Mutating a minibinder against a chemoreceptor zinc-binding domain-containing protein

The starting design is a helical minibinder of 64 residues that rests its second and third helices on a mostly helical face of its target, a chemoreceptor zinc-binding domain-containing protein from unclassified Zetaproteobacteria.

Target sequence: MTLNEVLRAITAARAAHLRWVARAEGLVAGLPLDKDQVPVLPTDCQFGTWYYDQGQVLKKLPSYQALETPHDMLHRLYMEIFRILFGEDERSMLGKLFGSRRSYREKQLEEASKLLPKLRTQSDLLLRCLDMLEQDLNMASKRAVAKPKAVKQQAAEEQSFDDMLESIPADANV

Starting design: MSKETKKVLKQFSKEVKKSPINDFLKVFIKYKKILKKLGGLTKETFSILEEAMEKASLEKYEKQ

The predicted pose of the binder on its target:
């Protein structure tokens, strides 16, 4: 992987994340969105697919490691929203029997909406971590460029990127 | 789709393109609320908001 390939993957991951969070806003608004297009598990979303596969080349970077917690929280919140809106709810069995279906649905949407502030907070944190990761990669790239010039295009870029990653300190106890 | 709704969607597209990418979701939520208040928040108009936001996020990369 080259630096440009990694930066493109981060850009794609950011765009996918924004779309994914926007879907939650639509579901909670009561829109008839296709739930089959909403990946709930961390490994099923486009960001998670990158993070647990190709993104692992960055695993020594503290800014990369910092992404995991807010991403996991986003998926936990998303699963809870999904459970409230689409799951079986034993606590509301009497509501289903004696209340209107409209009243029950309005209650589901209200309960799910209480999770949106937390979801938005974790999204902001993830986006800031992605900014830090991009900044760290760009800073490391500038240090590598100040050294002697490597000649080969693709292979040299991959070797230079690997060397840049290895030069980043492993201890980040903060 | 109403003329007012079309105007709001065009305003969203302009505002999101001018915004820092970390503000995209805040702008998206603002316009979702505007459309809801107008009675213009539907699956179709929501999809237009989503597509405009995604396009804007990808364009910020392409300019670099």
């Amino acid at each position: 992987m080259t630096l440009n390939e990694v930066l493109r993957a981060i850009t794609a991951a950011r765009a996918a994340h924004l779309r994914w969070v926007a879907r939650a806003e639509g579901l909670v608004a009561g829109l008839p969105l296709d739930k089959d297009q909403v990946p709930v598990l961390p490994t099923d979303c486009q960001f998670g697919t990158w993070y647990y596969d190709q993104g692992q080349v960055l695993k020594k970077l503290p800014s990369y490691q910092a992404l995991e917690t807010p991403h996991d929280m986003l998926h936990r919140l998303y699963m809870e929203i999904f459970r409230i809106l689409f799951g079986e709810d034993e606590r509301s069995m009497l509501g289903k029997l004696f209340g209107s279906r409209r009243s029950y649905r309005e209650k589901q949407l209200e309960e799910a909406s209480k999770l949106l502030p937390k979801l938005r907070t974790q999204s902001d944190l993830l986006l800031r971590c992605l900014d830090m990761l991009e900044q760290d990669l760009n800073m490391a790239s500038k240090r590598a460029v100040a050294k002697p010039k490597a000649v080969k295009q693709q292979a040299a870029e991959e070797q230079s990127f690997d060397d840049m990653l290895e030069s980043i300190p492993a201890d980040a106890n903060v | 789709m109403s003329k007012e709704t079309k105007k709001v969607l065009k305003q969203f597209s302009k505002e999101v393109k001018k915004s820092p990418i970390n503000d995209f979701l805040k702008v998206f939520i603002k316009y979702k609320k505007i459309l809801k208040k107008l009675g213009g928040l539907t699956k179709e108009t929501f999809s237009i908001l989503e597509e405009a936001m995604e396009k804007a996020s990808l364009e910020k990369y392409e300019k670099q």

Along binder helix 2, Phe24, Leu25 and Phe28 lie against target Leu18, Val21 and Ala22, respectively. From helix 3, binder Phe46 reaches Leu31 and Leu33 in a target loop, while Glu50 and Glu54 pair with target Arg23 and Arg19.

All structures and outcomes here are predicted by computation, not measured. Each round mutates the parent, the best design so far, and only improvements are carried forward.

Problem 1. Binder Phe28 rests on target Ala22. Is p.Phe28Trp likely to be harmful to binding?

Solution. Yes, likely harmful. Tryptophan keeps the Ala22 contact and adds target Glu25, but contacts shift along helix 3, where binder Leu58 leaves target Ala15. The larger ring may alter how the helices settle.

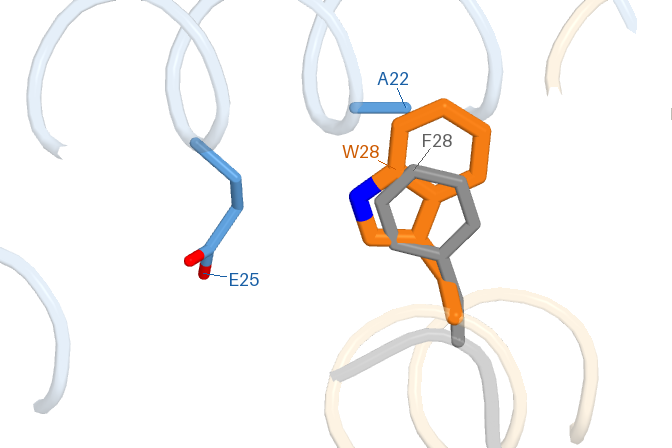
Close-up of p.Phe28Trp, with the old side chain gray, the new one orange, and target Ala22 and Glu25 blue. Only one of the repeated predictions is pictured each time, with dashes for its possible hydrogen bonds; the description keeps to bonds found in a majority of the models.

Problem 2. Binder Asn22 hydrogen-bonds to target Asp131, and binder Leu41, in a loop, touches target Leu31. True or false: p.Asn22Asp + p.Leu41Val is predicted to bind less tightly than the parent.

Solution. True, it is predicted to bind far less tightly. The binder cannot be placed reliably, so there are no contacts to interpret. Aspartate may repel Asp131, and valine may fall short of Leu31, but their effects cannot be separated.

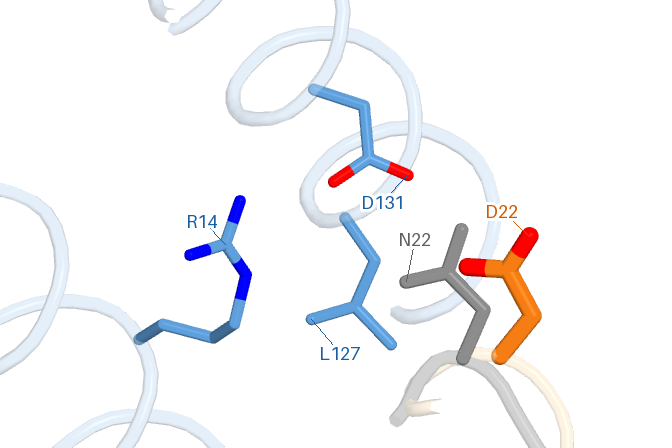
The p.Asn22Asp site with target Arg14, Leu127 and Asp131.

Problem 3. Binder Met53, in helix 3, lies against target Leu18. Briefly: p.Met53Ile and binding?

Solution. It is predicted to impair it. Isoleucine still touches Leu18, and the contacts do not explain the decline. Perhaps a branched side chain fits less comfortably than flexible methionine.

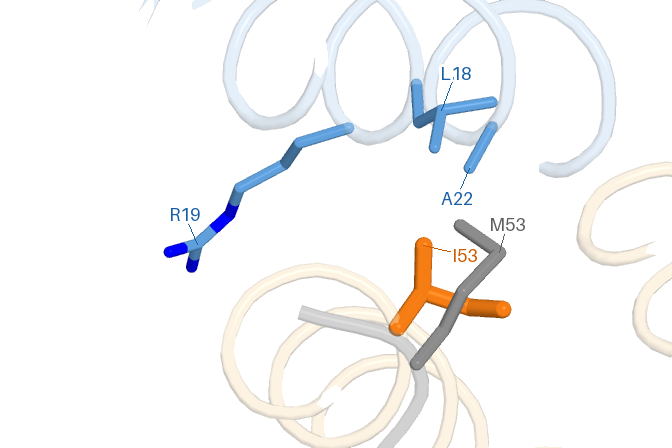
The p.Met53Ile site with target Leu18, Arg19 and Ala22.

Problem 4. Binder Phe28 touches target Ala22, while binder Lys32, a turn along helix 2, forms a salt bridge with target Glu25 near target Arg120. Is p.Phe28Trp + p.Lys32Tyr likely to harm binding?

Solution. Yes, likely harmful. Tryptophan stays on Ala22, and tyrosine replaces the salt bridge with a hydrogen bond while reaching target Ala29. Since p.Phe28Trp is unfavorable alone, the tyrosine's own effect is uncertain.

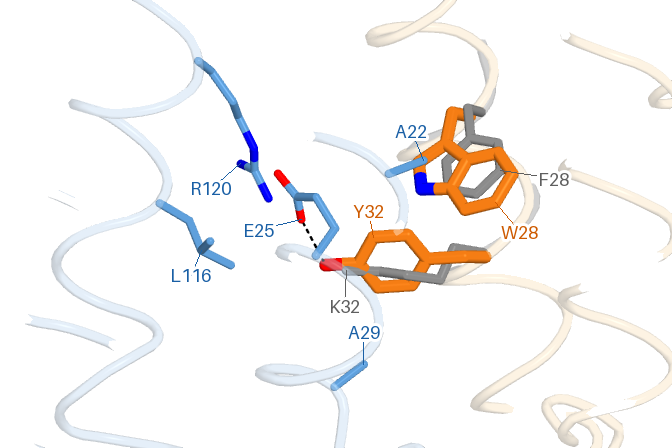
The p.Phe28Trp + p.Lys32Tyr sites with target Ala22, Glu25, Ala29 and Arg120.

Problem 5. Binder Ile29, in helix 2, sits against target Glu25 and Arg120. True or false: p.Ile29Glu is expected to bind less tightly than the parent.

Solution. True, predicted binding is much weaker. Glutamate gains a salt bridge to Arg120 but puts negative charge beside Glu25. That repulsion and the loss of isoleucine's packing probably outweigh the new attraction.

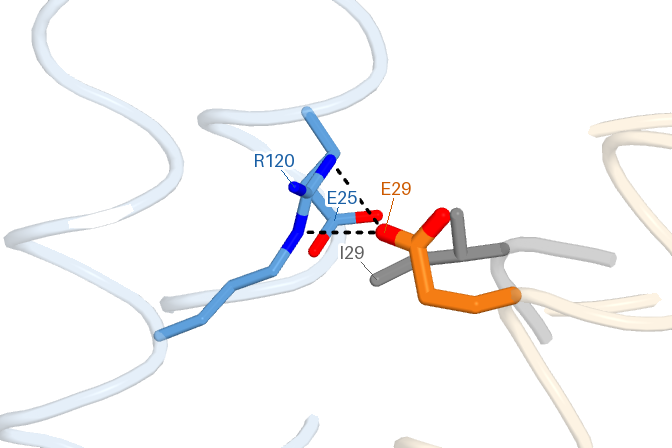
The p.Ile29Glu site with target Glu25 and Arg120.

Problem 6. Binder Leu41 meets target Leu31, and binder Ser57, in helix 3, meets target Ala15. Briefly: p.Leu41Asp + p.Ser57Val and binding?

Solution. The pair severely impairs predicted binding. Valine retains the Ala15 contact, but aspartate only grazes Leu31. Trading a hydrophobic contact for a charge is a plausible cause, although neither mutation is tested alone.

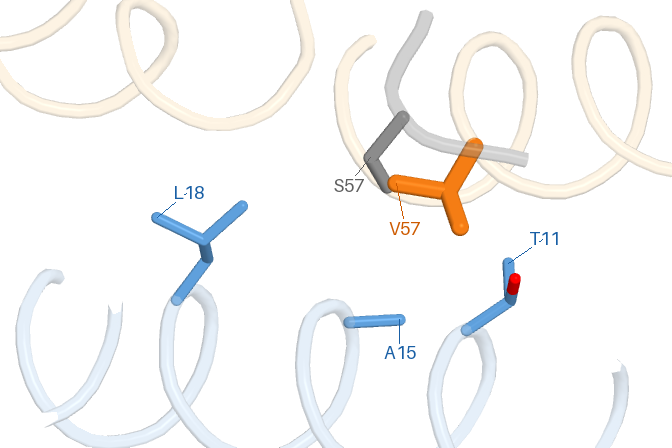
The p.Ser57Val site with target Thr11, Ala15 and Leu18.

Problem 7. Binder Lys32 lies along target Glu25 and forms a salt bridge with it, close to the positive charge of target Arg120. Is p.Lys32Met likely to be harmful to binding?

Solution. No, likely beneficial, and this variant becomes the parent. Methionine gives up the salt bridge but still lies along Glu25, and binder Leu25 gains contact with target Ala22. A long, uncharged side chain probably preserves useful packing while relieving repulsion from Arg120.

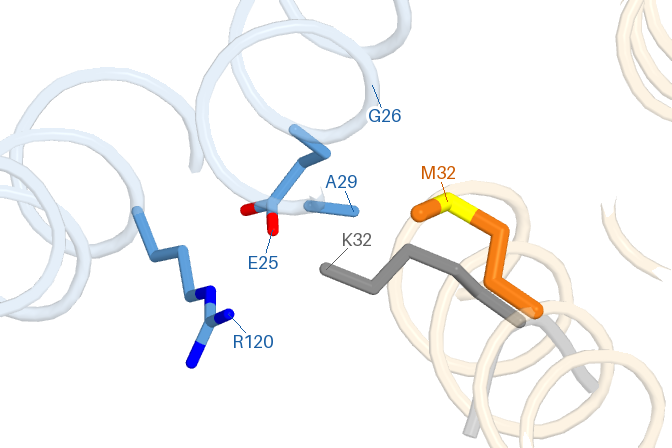
The p.Lys32Met site with target Glu25, Gly26, Ala29 and Arg120.

Problem 8. Binder Lys7, in helix 1, and Lys33, in helix 2, make no lasting contact with the target. True or false: p.Lys7Glu + p.Lys33Leu is predicted to bind less tightly than the parent.

Solution. False; it is predicted to bind more tightly, and both mutations join Met32 in the parent. Neither new residue engages the target steadily, yet binder Met32 and Lys36 now reach target Ala29, with Lys36 hydrogen-bonding to its backbone. The benefit may be indirect, through helix positioning or reduced positive charge, and cannot be assigned to either mutation.

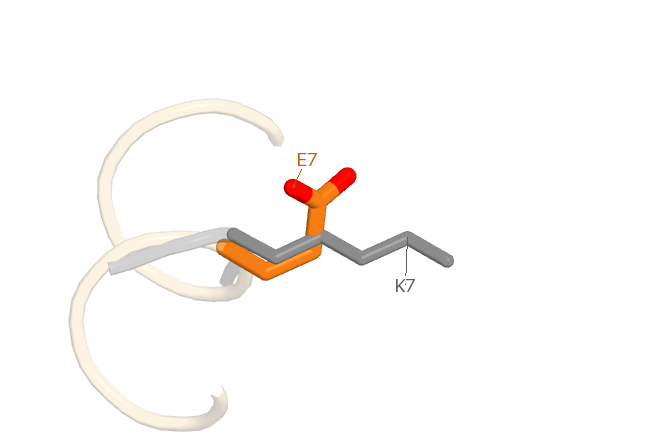
The p.Lys7Glu site, with no target residue near enough to be drawn.

Problem 9. Binder Thr42, in the loop before helix 3, just brushes target Leu31. Briefly: p.Thr42Ile and binding?

Solution. It is expected to impair it. Isoleucine makes fuller contact with Leu31, but binder Phe24 and Leu25 leave target Leu18, and binder Lys43 loses its hydrogen bond to the backbone of target Pro32. The local gain seems to shift the binder at the expense of central contacts.

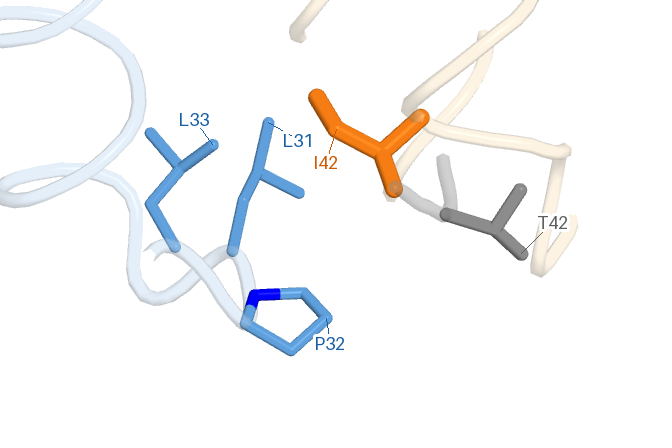
The p.Thr42Ile site with target Leu31, Pro32 and Leu33.

Problem 10. Binder Glu50 leans on target Arg23 and forms a salt bridge with it. Is p.Glu50Tyr likely to harm binding?

Solution. Yes, likely very harmful. Tyrosine hydrogen-bonds to Arg23 and also touches target Arg19 and Ala22, while binder Phe46 loses contact with Arg23. The salt bridge is gone too, but the trouble may be a bulky ring crowding this patch.

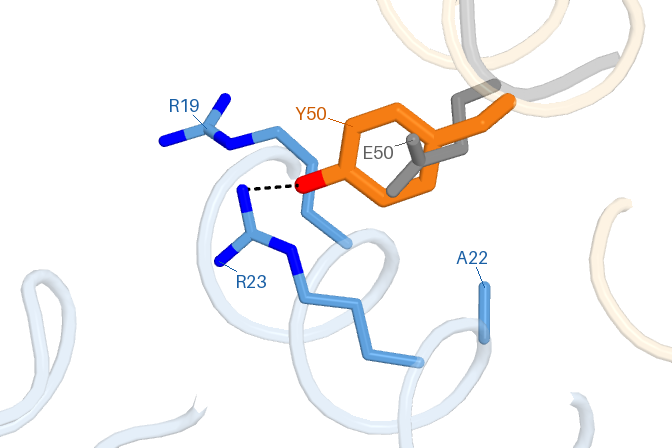
The p.Glu50Tyr site with target Arg19, Ala22 and Arg23.

Problem 11. Binder Met32 spans target Glu25 and Ala29. True or false: p.Met32Asn is expected to bind less tightly than the parent.

Solution. True, modelled binding is weaker. Asparagine finds no stable partner, and binder Lys36 and Lys43 lose their hydrogen bonds to the target backbone. Being uncharged is apparently not enough here; methionine's length and nonpolar surface probably matter too.

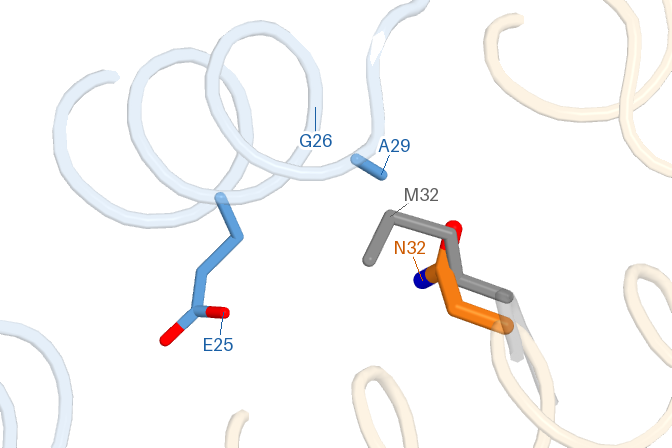
The p.Met32Asn site with target Glu25, Gly26 and Ala29.

Problem 12. Binder Asn22 hydrogen-bonds to target Arg14 and Asp131, while binder Phe46 covers target Ala22, Arg23, Gly26, Leu31 and Leu33. Briefly: p.Asn22Ala + p.Phe46Ala and binding?

Solution. The pair greatly impairs predicted binding. Binder position 22 loses its hydrogen bonds, and position 46 keeps only Leu31. Alanine is presumably too small to replace either a polar link or a broad aromatic surface, though each mutation's share of the loss is unknown.

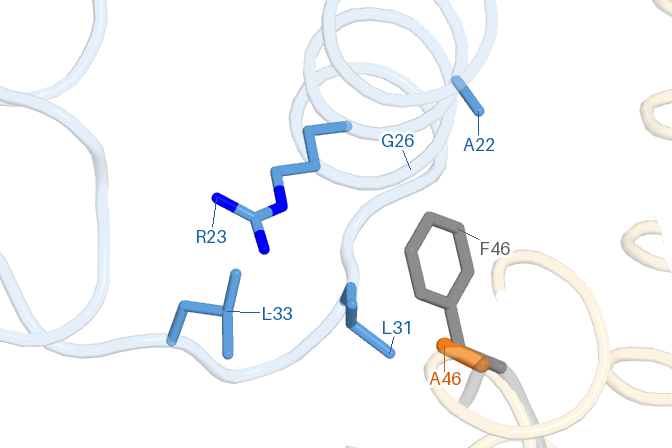
The p.Phe46Ala site with target Ala22, Arg23, Gly26, Leu31 and Leu33.

Problem 13. At opposite ends of helix 2, binder Ile21 touches target Arg14 and binder Lys36 hydrogen-bonds to the backbone of target Ala29. Is p.Ile21Leu + p.Lys36Arg likely to be harmful to binding?

Solution. No, likely neutral, so the parent stays. Leucine and arginine reproduce the old contacts, probably because each preserves the chemistry of the residue it replaces.

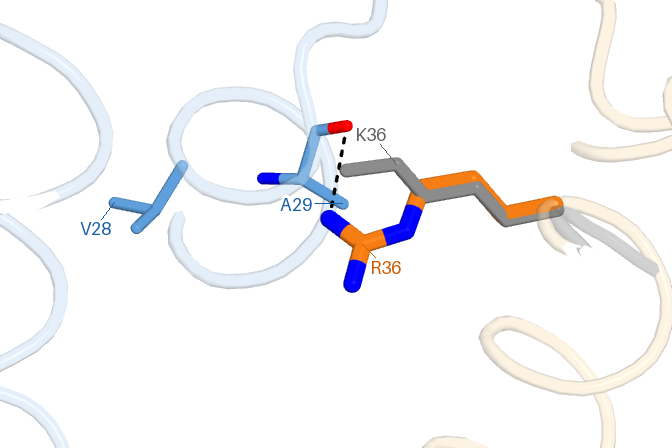
The p.Lys36Arg site with target Val28 and Ala29.

Problem 14. In the parent, binder Glu50 still forms its salt bridge with target Arg23. True or false: p.Glu50Ile is predicted to bind less tightly than the parent.

Solution. False; predicted binding is roughly equal, and glutamate is retained. Isoleucine leaves Arg23 and settles against target Arg19 and Ala22. Compact hydrophobic packing can apparently replace the salt bridge, which suggests that tyrosine's difficulty in round 10 lies in its size or shape.

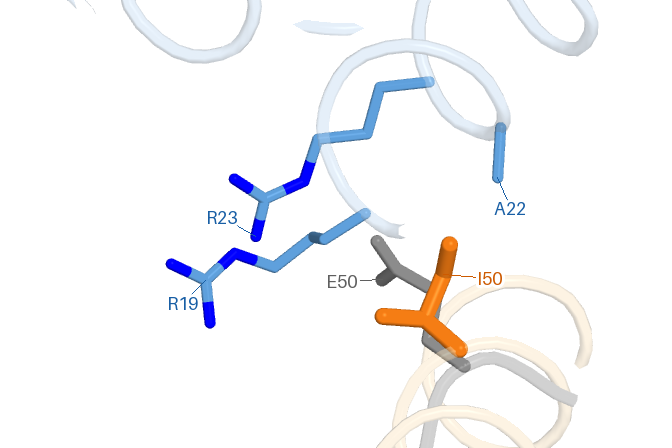
The p.Glu50Ile site with target Arg19, Ala22 and Arg23.

Problem 15. Binder Leu58, late in helix 3, only skims target Thr11. Briefly: p.Leu58Trp and binding?

Solution. Essentially no effect is predicted, and the parent is unchanged. Tryptophan spreads over target Arg8, Thr11 and Ala12, while binder Asn22 loses its hydrogen bond to target Arg14. These changes may cancel, or extra packing at this edge may be worth little.

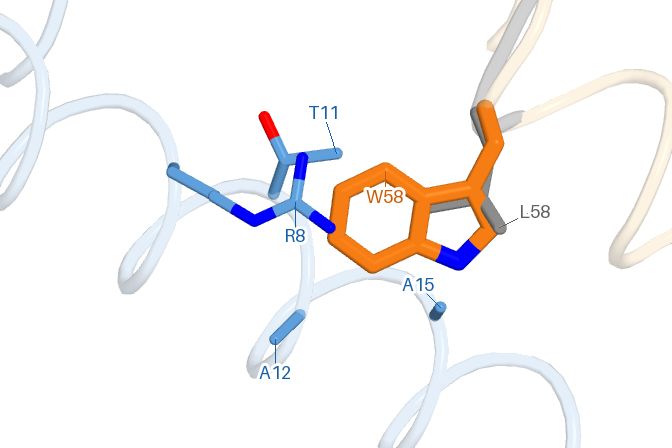
The p.Leu58Trp site with target Arg8, Thr11, Ala12 and Ala15.

Problem 16. Binder Leu25 sits among target Leu18, Val21 and Ala22. Is p.Leu25Phe likely to harm binding?

Solution. Yes, likely very harmful. Phenylalanine keeps Val21 but exchanges Leu18 and Ala22 for the more polar target Glu25, Arg120 and Ser123. Binder Lys36 and Lys43 also lose their hydrogen bonds to the target backbone, suggesting that the ring is too large for leucine's place and displaces the binder.

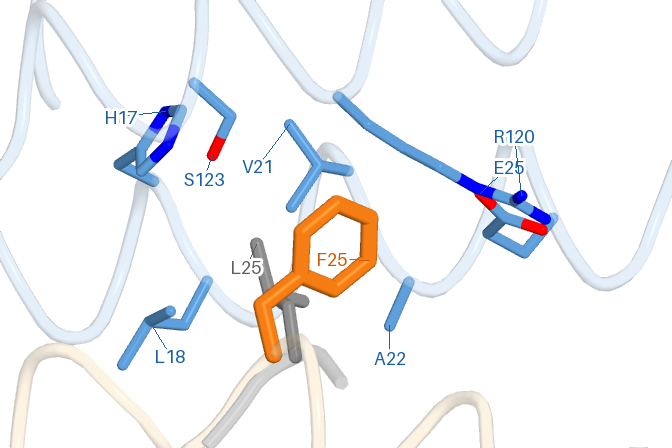
The p.Leu25Phe site with target Leu18, Val21, Ala22, Glu25, Arg120 and Ser123.

The best design overall comes from round 8 and carries p.Lys7Glu + p.Lys32Met + p.Lys33Leu. It is predicted to bind better than the starting design, and its interface is modelled with confidence.

Final design: MSKETKEVLKQFSKEVKKSPINDFLKVFIKYMLILKKLGGLTKETFSILEEAMEKASLEKYEKQ

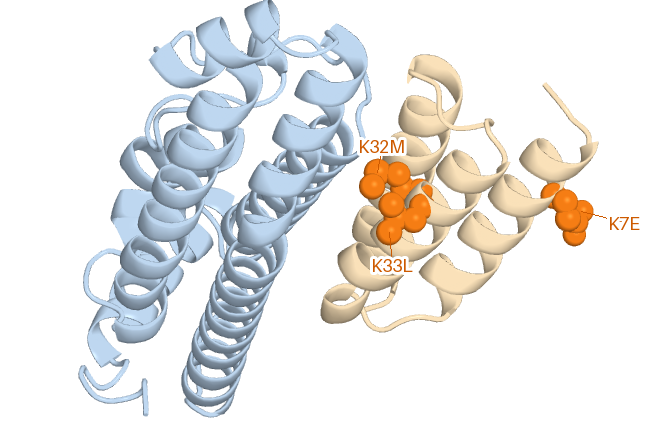
The whole final complex, with the target pale blue, the binder pale orange and the side chains that differ from the start as orange spheres.

Against this target, the predictions favor a closely fitted hydrophobic center. Binder Phe24, Leu25, Phe28 and Met53 cover target Leu18, Val21 and Ala22, with leucine preferred to phenylalanine at position 25, phenylalanine to tryptophan at 28, and methionine to isoleucine at 53. Hydrophobic binder Leu41 and Phe46 at the target loop, and polar Asn22 facing target Arg14 and Asp131, also appear worth keeping, though that evidence comes from paired mutations.

Beside the opposite charges of target Glu25 and Arg120, the predictions favor nonpolar side chains with enough reach, namely binder Ile29 and Met32. They also favor binder Glu7 and Leu33 as a pair, although neither holds the target directly. Binder position 36 reaches the target backbone with lysine or arginine, and position 50 accepts glutamate or isoleucine.

The changes to avoid are larger aromatic side chains at binder positions 25, 28 and 50, negative charge at 29, a short polar residue at 32 and isoleucine at 42. An added contact or salt bridge does not by itself improve predicted binding, so each must be weighed against neighboring charges and the packing it disturbs.